User: Which surface of the target does this minibinder cover? The target is a pentapeptide repeat-containing protein from a Flavobacteriaceae bacterium.

Target: MTEDKDFKNIDFTQLKQEGKEYENCSFTNCNFSNAHISNFLFSECIFEQSDLSMAQVTNTSFQDCTFNQCKLVGISWEHCNTFLLSFSFNFCQLNLGSFFELNLKNSHFTQCELHEVDFSQANMAGLYLDNCDLKGAIFERTNLRNTNFKAASNYSIDPESNPLKGAKFSSDGLEGLLEKYQLNISHD

Starting binder: MERLLNITFRVRRERDPDDPDRVEIDVIMRAIYQDPDGELFLKRVRFTFEDDDDDADDAILAALEALAAEVAGGPPVVTRVNPDRGVYEATLLN

Predicted structure:
Amino acid sequence: MTEDKDFKNIDFTQLKQEGKEYENCSFTNCNFSNAHISNFLFSECIFEQSDLSMAQVTNTSFQDCTFNQCKLVGISWEHCNTFLLSFSFNFCQLNLGSFFELNLKNSHFTQCELHEVDFSQANMAGLYLDNCDLKGAIFERTNLRNTNFKAASNYSIDPESNPLKGAKFSSDGLEGLLEKYQLNISHD
Amino acid sequence: MERLLNITFRVRRERDPDDPDRVEIDVIMRAIYQDPDGELFLKRVRFTFEDDDDDADDAILAALEALAAEVAGGPPVVTRVNPDRGVYEATLLN
């Protein structure tokens, strides 16, 4: 158990040990890229300007964790331990990741790149996606009830396969519900 | 020139409503590559097959190992990450 520590400019990519626990720690400009952090526990941790791209998160716990200005490309978040899973992403690059089947109601996304992220079967009910770029993001049987897309961009959502009751859109974004029809839309 | 970095699988198993001894198995493979410029990209492959319910666990692992070996160009090890949720991963042996 490591508590109340601030790690700066640390390279974590050589870790082969499982089951490390961090509580109330911060990681600034740290390298977790391709790191083997399976079975790690992060509780109330903050990651700043760090790279976790392609990290192996099998049974990794994230309990009340925040990621600011982080690169998190290609992470399969559904491999995480789901007990008390709660994370917030601000100004993060999350491209190519997956939140398959996760319950995201206690999670937050603000100012994130979410290119080609798989949200299939996730619970995103009531979620805000403010200033998030959803280019290529996949929504299949995703609970989008009351989800707020007003400040999101580049989404493509089939309204016939995703529950959308109460979801919020700006008028500029409504064409994202029509992409399956391959319309020729003029912006005069 | 592309370098394969990661393979994961999602497997869905649905019993045939007309034949309870048969299951349909739907597999999605996600493979992440790095191109020569260092950029990451994703390829998805989806396929289905049927098998006897009694044999399905072994058939699933065999199919995943065969697919991963074809993509990786060598014998990977497929592990059960969360089999109750149909989640598997291939460890590349290079």

Reply: It covers a surface made mostly of loops, where the target's nonpolar M54, V73, F100 and I138 mix with its acidic E78, E101, D118 and E140, plus H79 and R141. The binder meets it mainly through its strands. All structures and binding effects here come from computation, not measurement.

User: Does mutating the binder with R12V and E14D hurt or help binding?

Reply: It is predicted to help greatly. On strand 1, binder R12 sits near the like-charged target R141, and E14 has no lasting partner. Afterward, V12 rests against target F100 and D14 forms a salt bridge with R141, probably turning repulsion into attraction. Binder R10 also gains links to target S120 and E140. Both mutations enter the running best.

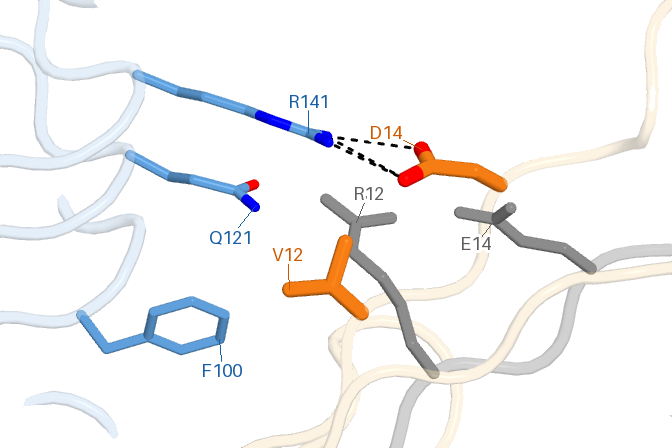
R12V and E14D, with old side chains gray, new ones orange, and target F100, Q121 and R141 blue. Only one of the repeated predictions is pictured each time, with dashes for its possible hydrogen bonds; the text counts only contacts that most of the models share.

User: Is binding enhanced by R30E with R44Y?

Reply: No, predicted binding is sharply diminished. In the running best, R30 on strand 2 hydrogen-bonds to the backbone of target L96, and R44 on strand 3 lies against target I138. The variant cannot be placed reliably, so its contacts are unknown. Glutamate cannot donate that hydrogen bond, though either mutation could be responsible.

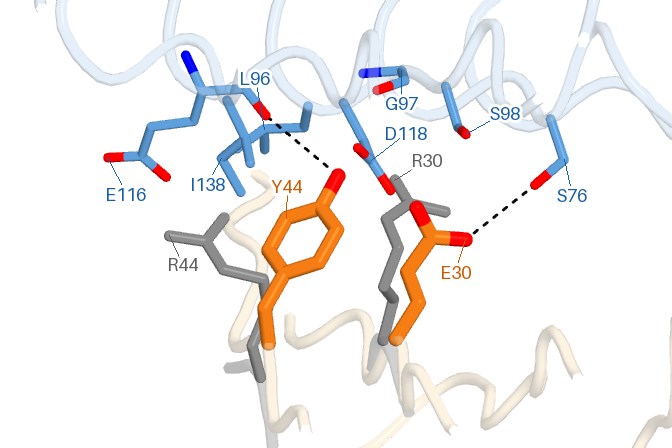
R30E and R44Y with target L96, D118 and I138.

User: Do F41Y and L42F push affinity up or down?

Reply: Far down, in the prediction. Both original strand 3 residues only graze target L96, with binder L42 also brushing target E116. No dependable bound arrangement emerges for the variant, and such light contacts don't explain the loss.

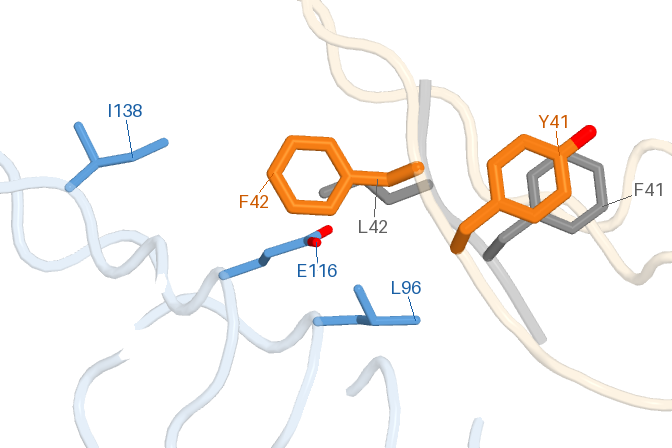
F41Y and L42F with target L96, E116 and I138.

User: Would R85A with E89N hurt how the binder sticks?

Reply: Yes, it's predicted to hurt badly. The binder's loop residue R85 hydrogen-bonds to the backbone of target E78 and pairs with target E101; alanine does neither. On strand 5, N89 only skims target H79, where E89 makes firm contact. Binder R10 also loses target S120 and E140, so several losses may contribute.

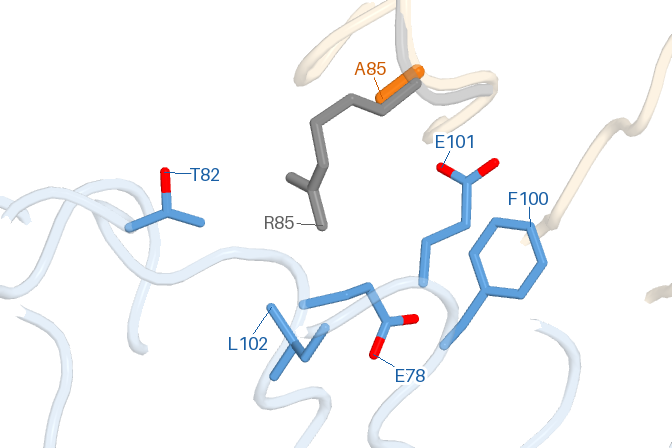
R85A with target E78, F100 and E101.

User: Say whether L5F with R30G hurts or helps.

Reply: It hurts modelled binding severely. Beforehand, L5 on strand 1 touches target M54, and binder R30 bonds to the target backbone. The variant's placement is too uncertain to assign contacts. Glycine removes the bonding side chain and may loosen the strand, but the bulkier phenylalanine could matter too.

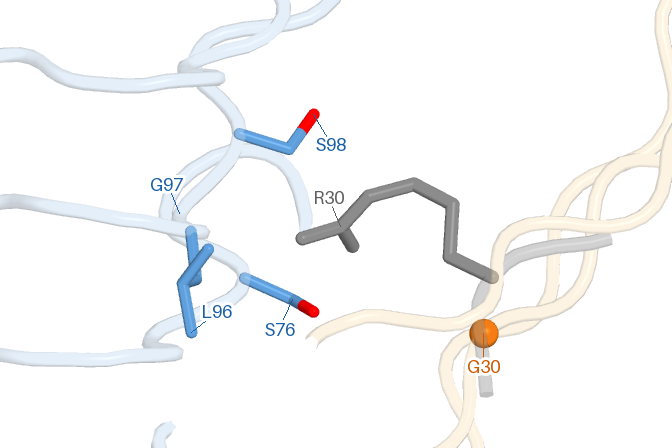
R30G with target S76, L96 and G97.

User: Is binding enhanced by V12L with R85P?

Reply: No, it is expected to be much diminished. Binder L12 still meets target F100, but P85 loses the bond to target E78 and the salt bridge to target E101. That points toward the loop mutation, without isolating it.

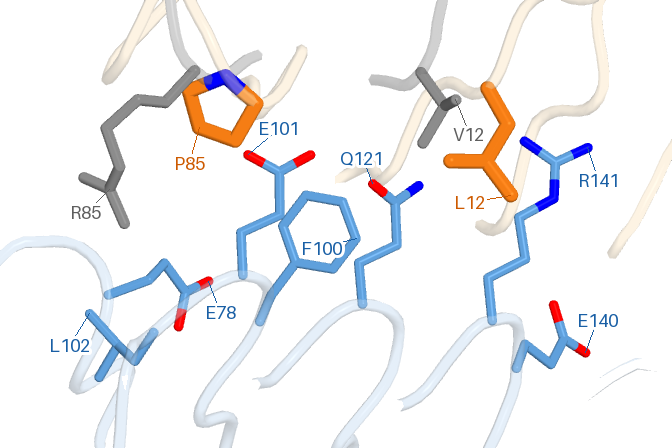
V12L and R85P with target E78, F100 and E101.

User: Which way do V81I and V87I move affinity?

Reply: Up, by prediction, and this variant becomes the running best. Binder position 81, on strand 4, keeps its contact with target H79, while position 87, on strand 5, keeps target E78, H79 and F100. Isoleucine's extra carbon may fill these spaces more snugly. Elsewhere, binder R10 settles against target D118, and binder E89 eases away from H79.

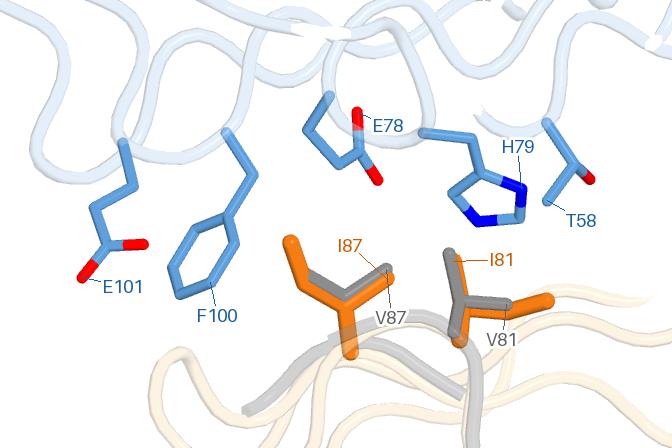
V81I and V87I with target E78, H79 and F100.

User: Would L40R with L42I hurt binding?

Reply: Yes, a large loss is predicted. On strand 3, L40 covers target M54 and V73, whereas R40 keeps only M54, suggesting that charge suits this greasy patch poorly. Binder R10 also loses contacts with target D118, S120 and E140. Gains such as binder I42 fitting against target L96 don't compensate.

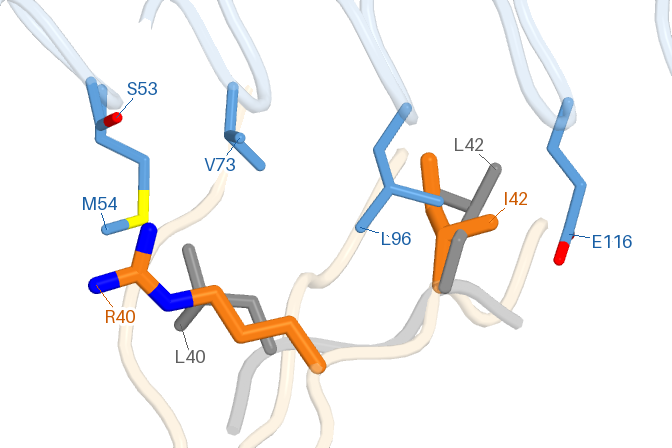
L40R and L42I with target M54, V73 and L96.

User: Does R10N with I81V hurt or help?

Reply: Neither, as computed, so the running best stands. On strand 1, N10 gives up salt bridges to target D118 and E140 and a bond to target S120, but keeps target F100 and hydrogen-bonds to target E78. Binder V81 still meets target H79. New links from binder R44 to target D118 and binder R30 to target S76 may offset the losses.

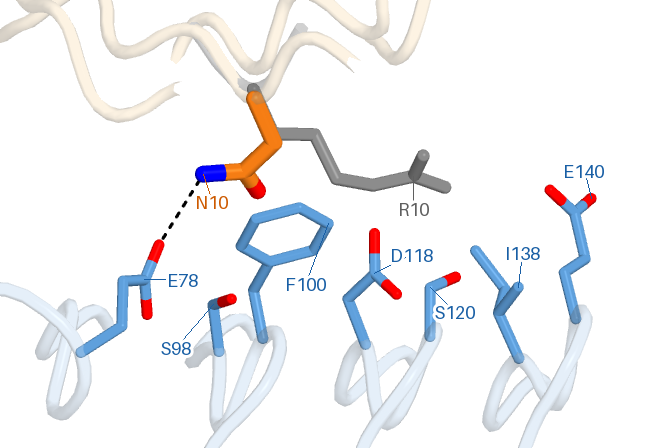
R10N with target E78, F100, D118 and E140.

User: Does V12P with R44A enhance binding?

Reply: No, modelled binding falls steeply. Binder P12 loses target F100, while binder A44 loses target I138 and a bond to the backbone of target E116. Binder R10 lets go of target S120 and E140 as well. Proline may also distort the strand, since it lacks a backbone hydrogen-bond donor.

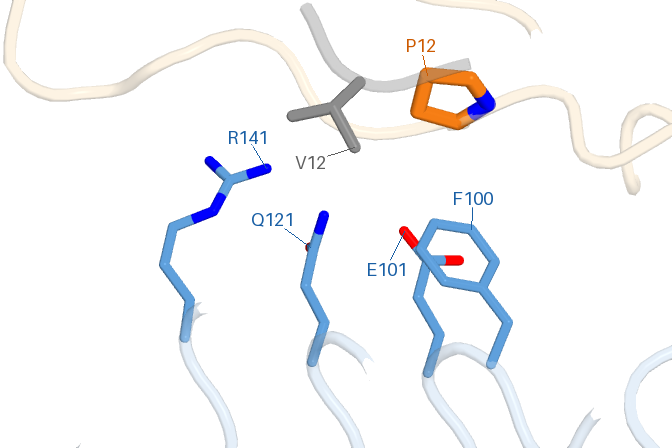
V12P with target F100, Q121 and R141.

User: Is affinity pushed up or down by I81N with R85H?

Reply: Down, by a wide predicted margin. Binder N81 only brushes target H79 and T58, where isoleucine sits firmly against H79. Binder H85 hydrogen-bonds to target E101 but lacks the salt bridge and the bond to target E78. Both nonpolar contact and arginine's reach may be missed.

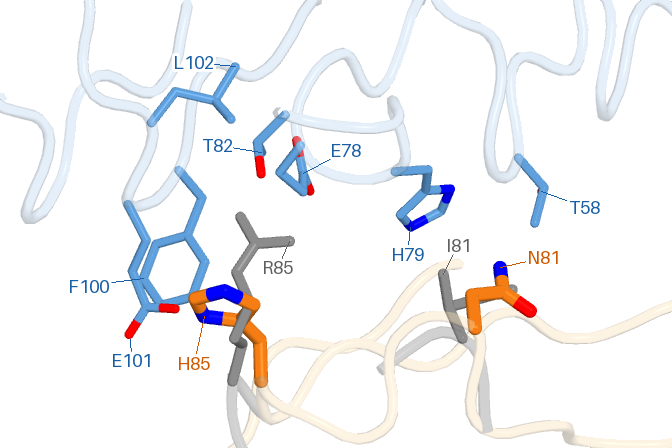
I81N and R85H with target E78, H79 and E101.

User: Would R10H with E24R hurt the binder's hold?

Reply: No, it's actually predicted to help, and both mutations join the running best. Binder H10 trades arginine's salt bridges and its bond to target S120 for hydrogen bonds to target E78, S98 and D118, while staying against F100. Binder R30 gains a salt bridge to D118. On strand 2, position 24 goes from no steady partner to a like charge near target R141, so the compact, polar histidine seems the likelier contributor, though it isn't tested alone.

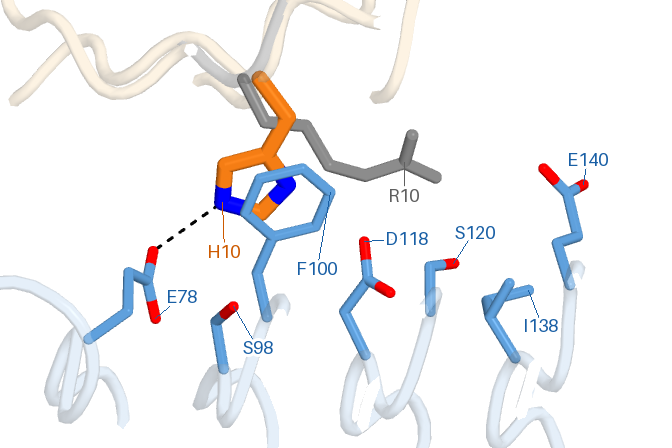
R10H with target E78, S98, F100 and D118.

User: Say whether L40Y with I81V helps or hurts.

Reply: Neither, in the prediction, and the running best stays. Binder Y40 retains target M54 and V73 and adds S53, while binder V81 still touches target H79. An aromatic ring appears acceptable on the patch leucine covers.

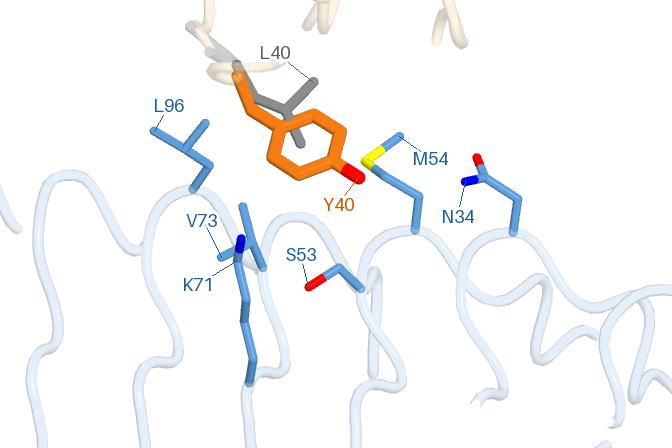
L40Y with target S53, M54 and V73.

User: Is binding enhanced when L40Y comes with V45E?

Reply: No, computed binding is essentially unaltered, so neither is kept. Tyrosine makes the same contacts again, and binder position 45, on strand 3, has no steady target partner before or after.

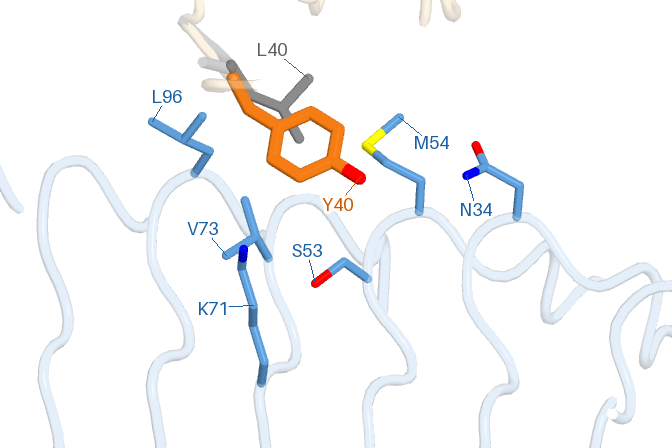
L40Y with target S53, M54, V73 and L96.

User: Do R44F and E89P send affinity up or down?

Reply: Well down, as modelled. Binder F44 keeps target I138, but binder P89 loses a faint contact with target H79. Despite a new salt bridge from binder D26 to target R141, binder H10, I81 and R85 lose contacts with target S98, H79 and E78, respectively. Proline in strand 5 could be shifting the sheet, though phenylalanine may contribute.

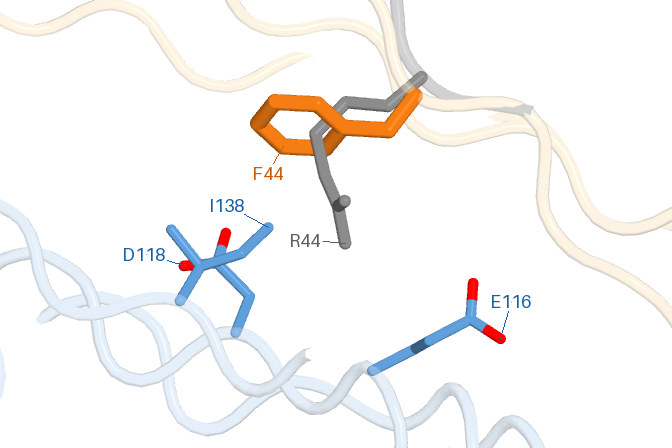
R44F with target E116, D118 and I138.

User: Which design is best overall?

Reply: The one carrying R10H, R12V, E14D, E24R, V81I and V87I. It is predicted to bind far better than the start, with a confidently modelled interface.

Final binder: MERLLNITFHVVRDRDPDDPDRVRIDVIMRAIYQDPDGELFLKRVRFTFEDDDDDADDAILAALEALAAEVAGGPPVVTRINPDRGIYEATLLN

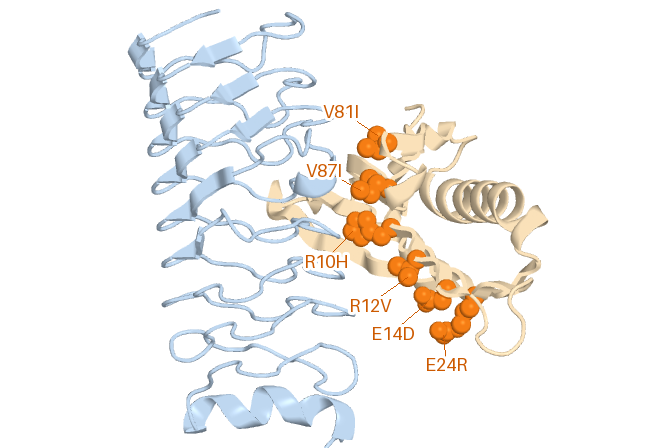
The final complex, with the target pale blue, the binder pale orange, and side chains that differ from the start as orange spheres.

User: What does this target want from a binder?

Reply: The predictions favor nonpolar cover from the binder: valine at 12 against target F100, isoleucine at 87 and isoleucine or valine at 81 against target H79, and leucine or tyrosine at 40 over target M54 and V73.

They also favor matched polar groups: histidine at 10 among target E78, S98 and D118, aspartate at 14 facing target R141, and arginines at 30, 44 and 85 reaching target D118, I138 and E101, respectively.

They disfavor variants that put proline in these strands, replace those arginines, add charge at 40 or asparagine at 81, or enlarge 41 and 42 together. Because the mutations come in pairs, each single-position preference remains an inference.